Substitutions in a minibinder against LptC

The target is the LPS export ABC transporter periplasmic protein LptC from Siphonobacter.

Target sequence: MKKLVYLLPLVLFFACQSPQRPDDFKAPYYDLKGYIDAQIIDLNRTKPLVRKDAIVNEENETLITQKIDWSKELELFVQADINKPAFTQSYFVDTLSTRTISYRLRKGENLPVQYMEVITDAQGKLEKIKATLLDKNYLFESERILTLESKNGRLSAYQIEGFQQLFMGEPKPFKVTAIVQ

Starting binder: MTEEEFKKIVKSKSDEELEKDLEFLNHQFYVTLTSAFSASGEKILEVVDEELEEFDEFIEEFKELKQ

Folding the sequences together gives this model.
């Protein structure tokens, strides 16, 4: 009799394990974070040669290197991910062509990503992303324009350009262009 | 925005709201610079360090305005 009572709780656990998707749906937007996470793993393993051209304020540099921590290098692109349950009602989705979808922030929403355009190849794999991020309040303004290119499922190039400005401070421009060789 | 308008905004916010605004600002400035320039040479890193120092000074000045 007591073994039957223990089996009943076990059966209830089994019945409560009905299949359920995380968040109960696919997010309606392109999964940029999924793409970036996969690239970080692959690029940290393969360590390709990269040409990186950087400008910060008035200083510039060209660096050719294989020594990159891709988790840090691509962190801004992770921040551009809009494929989140909290954002499912925040963006207009426009199909611009069979391979091009754009996302535009709805009026009244206060989120960093203002616009994202995603271009895919014939197999539905990422080819290019362009995103505009804007953060502005009484303390500061930050604008970042992100561009990423992918070939055959692998990151081939990226660019980060913009500025940051503290209240009563000067704008601090920056630009990074990287080509994965 | 004028300095007077800025001071009015700061004084209208609770300490909790101000702390959240500062944490957001700190995150955005550090992540943007440390990510974009994580693989960089000495010249670029020196400029990044100088900009982060300027940011730290702004935070200190902001704390003085709360008084």
């Amino acid at each position: 009799m007591k073994k039957l009572v223990y089996l009943l709780p076990l059966v209830l656990f089994f019945a409560c394990q009905s299949p359920q998707r995380p968040d109960d749906f696919k997010a309606p937007y392109y999964d940029l974070k999924g793409y970036i996470d996969a690239q970080i793993i692959d690029l940290n393993r393969t360590k390709p040669l990269v040409r990186k051209d950087a400008i910060v304020n008035e200083e510039n540099e060209t660096l050719i290197t294989q020594k990159i921590d891709w988790s840090k290098e691509l962190e801004l692109f992770v921040q551009a991910d809009i494929n989140k349950p909290a954002f499912t009602q925040s963006y207009f989705v426009d199909t611009l062509s069979t391979r091009t979808i754009s996302y535009r922030l709805r009026k009244g929403e206060n989120l960093p990503v203002q616009y994202m355009e995603v271009i895919t190849d014939a197999q539905g794999k990422l080819e290019k992303i362009k995103a505009t991020l804007l953060d502005k309040n009484y303390l500061f303004e930050s604008e970042r324009i992100l561009t990423l290119e992918s070939k055959n499922g692998r990151l081939s190039a990226y660019q980060i350009e913009g500025f940051q400005q503290l209240f009563m401070g000067e704008p601090k421009p920056f630009k990074v262009t990287a080509i994965v060789q | 925005m004028t300095e007077e308008e800025f001071k009015k905004i700061v004084k209208s916010k609770s300490d909790e709201e101000l702390e959240k605004d500062l944490e957001f600002l700190n995150h955005q400035f550090y992540v943007t610079l440390t990510s974009a320039f994580s693989a960089s040479g000495e010249k670029i890193l020196e400029v990044v360090d100088e900009e982060l120092e300027e940011f730290d000074e702004f935070i200190e000045e902001f704390k003085e305005l709360k008084q």

Every structure here is a model, and every verdict on binding is computed rather than measured.

With V31E and I44R, the first mutant is predicted to grip the target far worse than the starting binder, which remains the incumbent. V31, on binder helix 2, touches the target's E75, while I44, on helix 3, lies against the target's strand residues A54, V56, E59, N60 and E61. Neither charged replacement keeps a stable contact, and hydrogen bonds from the binder's T32, S35 and A39 are lost. This mutant alone cannot divide the blame between the substitutions.

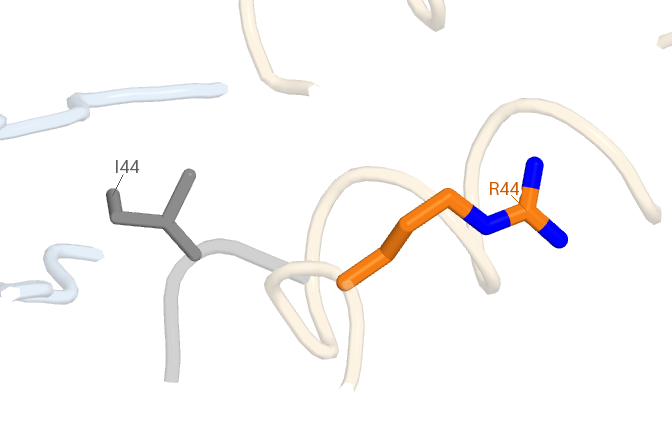
I44R, with the old binder laid onto the new pose, the old side chain gray and the new one orange; target residues, blue in other close-ups, are too distant to draw. The close-ups each come from a single predicted structure, whose polar contacts are dashed; some don't hold up in repeat predictions, and the text doesn't count them.

Carrying K43H, the binder is expected to bind like the incumbent. On helix 3, histidine keeps lysine's contact with the target's E59 and adds a hydrogen bond to it, while the binder's I44 loses touch with the target's A54. The extra bond brings no net gain, and K43 stays.

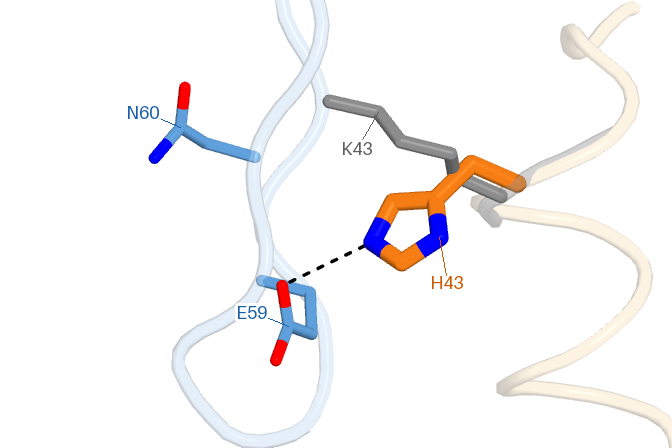
K43H beside the target's E59 and N60.

For L25P, the prediction is a neutral change. Leucine on helix 2 meets the target's L139, F140 and L166, whereas proline reaches only F140, which the binder's F24 no longer touches. Proline also tends to strain helices, so the contacts do not explain this tolerance. L25 is retained.

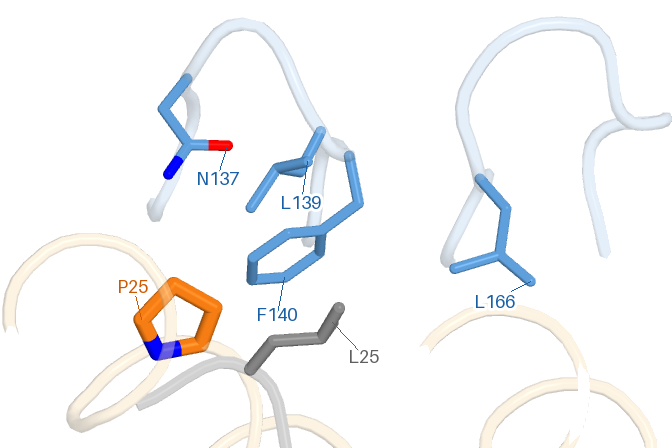
L25P with the target's N137, L139, F140 and L166.

The modelled outcome of T32E with A36W is a loss in target engagement. On helix 2, threonine hydrogen bonds to the target's R144 and Q164 and touches F174. Glutamate keeps the Q164 bond and forms a salt bridge with R144, but leaves F174. Tryptophan preserves alanine's backbone bond to the target's K52 and adds contact with L76, I160 and F174. However, the binder's H27, V31 and S35 lose contacts with the target's helical Q79, E75 and L76, so the added bulk may unseat helix 2. Neither substitution is kept.

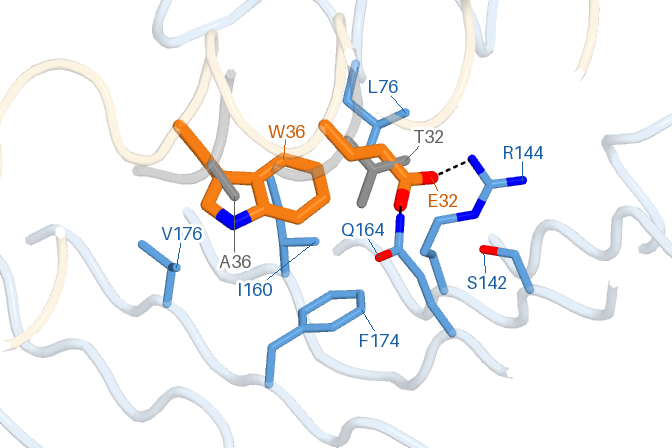
T32E and A36W among target residues including L76, R144, I160, Q164 and F174.

Set against the incumbent, the I44E mutant is predicted to bind more weakly and is dropped. Isoleucine's contacts along the target's strands disappear, as does the backbone bond from the binder's G41 to the target's E61. Glutamate is probably a poor match for both the target's nonpolar V56 and its acidic E59 and E61. Since arginine also fails to settle here, the site seems to prefer a hydrophobic side chain to either charge.

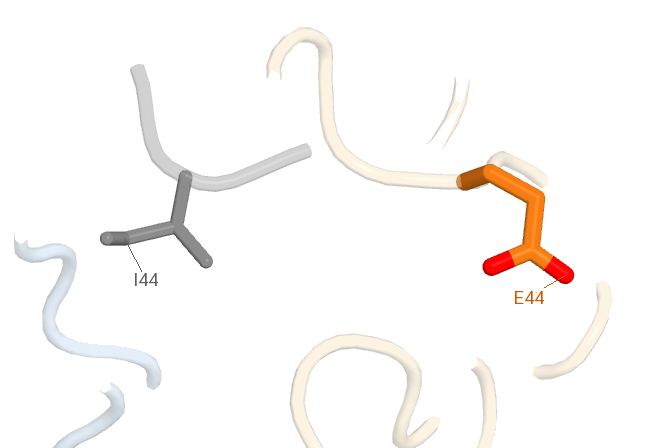
I44E, with the old binder laid onto the new pose and no target residue near enough to draw.

Between the incumbent and the I44V mutant, neither is predicted to be the better binder. Valine holds on to the target's V56 and E61 while giving up A54, E59 and N60. A smaller branched hydrophobic residue apparently covers the part that matters, though I44 stays.

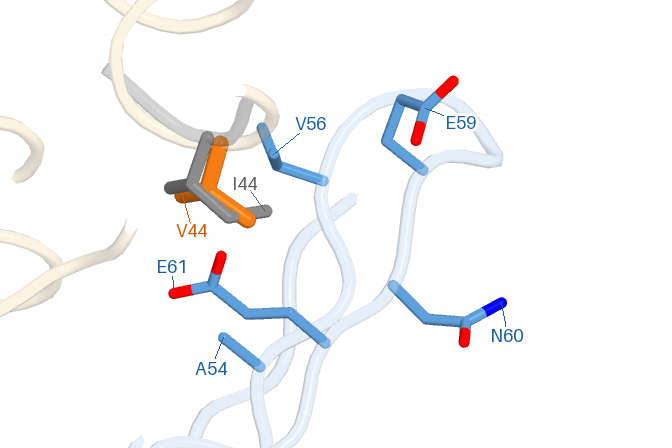
I44V with the target's A54, V56, E59, N60 and E61.

With T2Y, the binder is modelled to grip the target about the same. In the binder's opening loop, threonine and tyrosine alike only graze the target's F167, so the ring has little to work with. The binder's E3 loses contact with the target's M168 at no evident cost, and the incumbent stands.

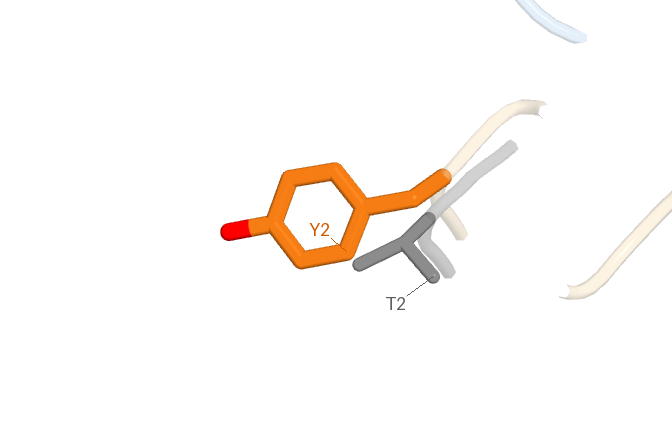
T2Y, with no target residue near enough to draw.

Carrying Q28F, the binder is expected to bind much as the incumbent does. Glutamine on helix 2 hydrogen bonds to the target's D135 and touches F140. Phenylalanine trades that bond for a broad footprint over D135, F140, S142, R144 and Q164. The binder's F24, H27 and V31 lose contacts, which may cancel the gain, and the substitution is not kept.

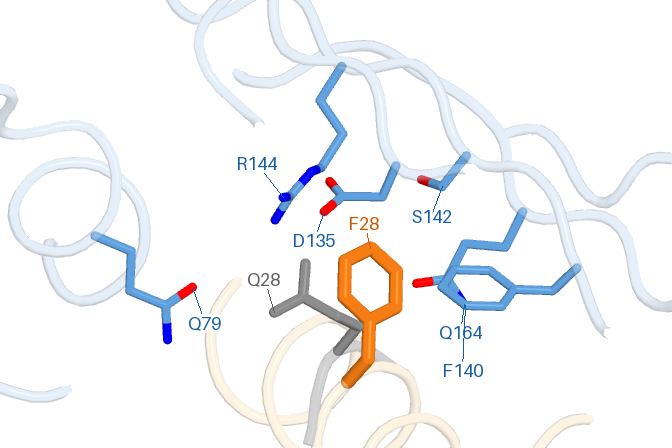
Q28F with the target's Q79, D135, F140, S142, R144 and Q164.

For F58M, the prediction is an improvement, and this mutant becomes the incumbent. Phenylalanine on helix 3 touches the target's L139, L166 and F167, while methionine touches only L166. Around it, the binder's L22, F55 and F62 gain contact with the target's L139, K172 and L166, respectively. A flexible side chain may let its neighbours settle closer than a rigid ring allows.

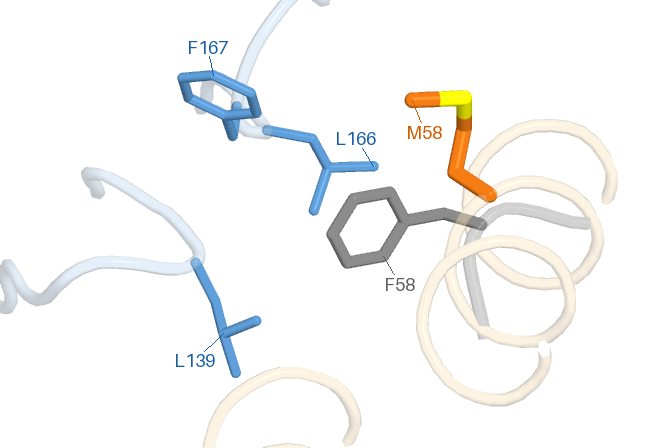
F58M with the target's L139, L166 and F167.

The computed outcome of D21F is a large loss in target engagement. Aspartate on helix 2 rests against the target's loop residue Y138 and hydrogen bonds to it. Phenylalanine cannot make that bond and meets N137 and L139 instead. The binder's F6 and V10 also lose the target's Y138, suggesting that D21 holds this tyrosine in place for helix 1. D21 stays.

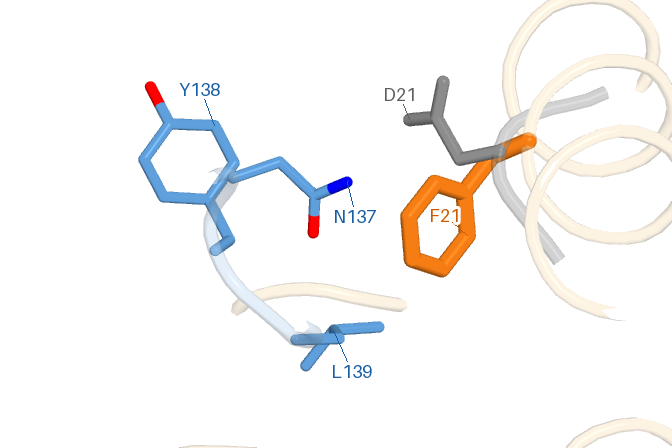
D21F with the target's N137, Y138 and L139.

Set against the incumbent, the Q28V mutant is predicted to bind more tightly and is carried forward. Glutamine's hydrogen bond to the target's D135 gives way to close contact with D135 and F140, and the binder's S38 gains a bond to the backbone of the target's E73. Compact valine may fit here without disturbing its neighbours as phenylalanine seems to.

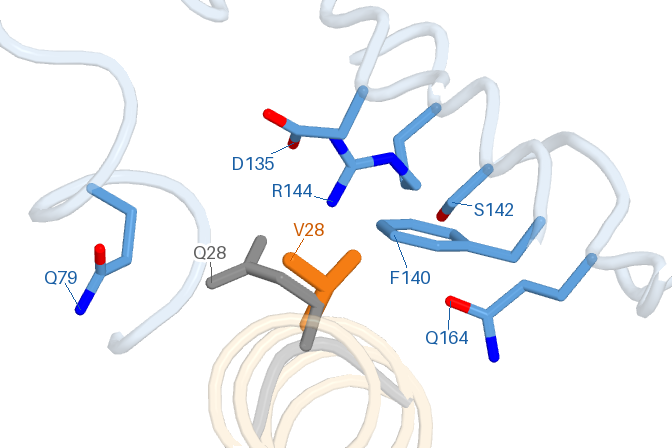
Q28V among target residues including D135, F140 and R144.

Between the incumbent and the K13L mutant, the prediction favors neither. From the loop after binder helix 1, both side chains lean on the target's Y138, so lysine's hydrocarbon stem probably matters more than its charge. K13 remains.

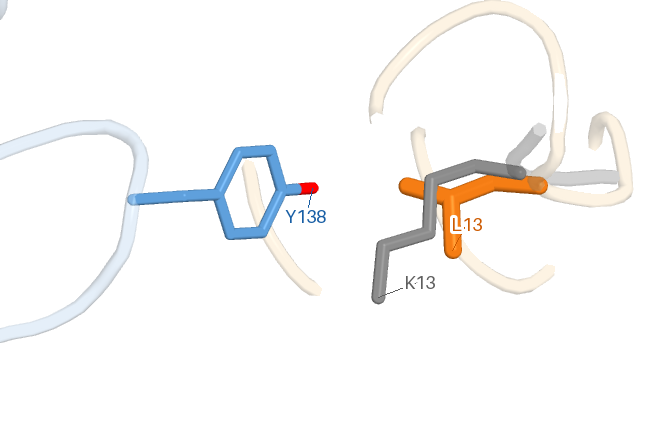
K13L beside the target's Y138.

With V28R, the binder is predicted to grip the target worse. Arginine keeps valine's contacts and adds a salt bridge to the target's D135 and a hydrogen bond to Q79, but puts positive charge against R144. The binder's S35 and S38 also lose bonds to the backbone of the target's E73. Repulsion and bulk plausibly outweigh the new bonds, and V28 stays.

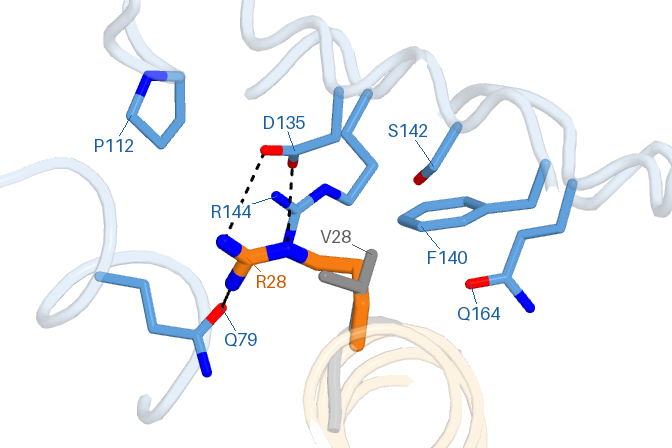
V28R among target residues including Q79, D135, F140 and R144.

Carrying F55V and F62I, the binder is expected to bind better than the incumbent and replaces it. On helix 3, position 55 keeps the target's L166 but releases K172, and position 62 goes from touching L139 and L166 to merely brushing L139. The binder's M58 now reaches the target's L139. Smaller side chains may help the helix sit more comfortably, although neither substitution can be credited alone.

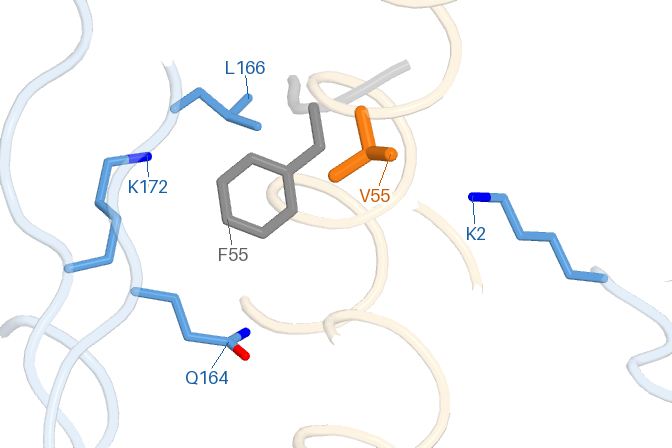
F55V with the target's K2, Q164, L166 and K172.

For F24H, the prediction is a neutral change. Phenylalanine on helix 2 lies against the target's D135 and F140, while histidine keeps the F140 contact and hydrogen bonds to D135. Either ring seems to suit this partly polar spot, and F24 is retained.

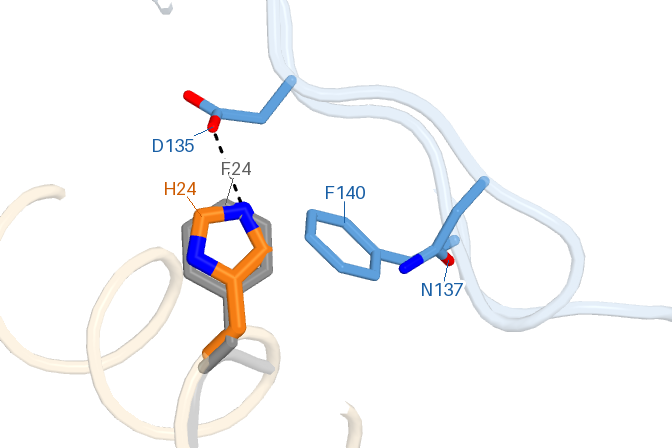
F24H with the target's D135, N137 and F140.

The modelled outcome of L22F is no change in target engagement. Leucine on helix 2 only skims the target's L139, and phenylalanine makes fuller contact. The binder's L25 and M58 already meet that residue, perhaps leaving little to gain, and L22 stays.

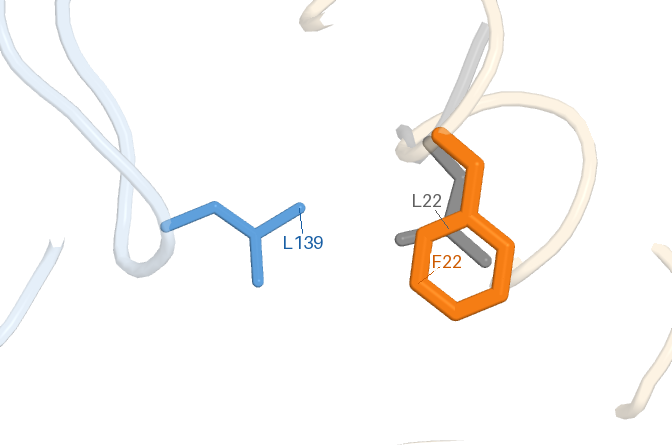
L22F beside the target's L139.

The best design of the series carries Q28V, F55V, M58 in place of F58, and F62I. It is predicted to bind far better than the starting binder, and its interface is modelled with confidence.

Final binder: MTEEEFKKIVKSKSDEELEKDLEFLNHVFYVTLTSAFSASGEKILEVVDEELEEVDEMIEEIKELKQ

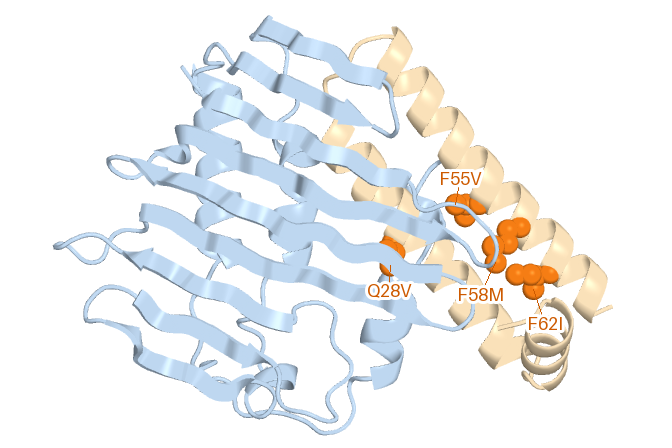
The final complex, with the target pale blue, the binder pale orange and the side chains that differ from the start as orange spheres.

The predictions favor a binder that covers the target's hydrophobic patches and secures them with well-placed polar bonds. The binder's F6, L25 and F29 supply nonpolar cover for the target's Y138, L139, F140, L166 and F167, while the binder's F37, I44 and V47 cover the strands around the target's V56. Binder position 44 does best with isoleucine or valine, and position 21 does far better with an aspartate bonded to the target's Y138 than with phenylalanine. The binder's small polar T32 and S35 bond to the target's R144 and Q164 and to its helical backbone, respectively.

Modest size is favored too: valine at binder position 28, methionine at 58, and valine with isoleucine at 55 and 62. The predictions argue against a charge at 44, arginine at 28, and the bulky pairing of glutamate at 32 with tryptophan at 36. A side chain that gains contacts while costing its neighbours theirs tends to bring no predicted benefit.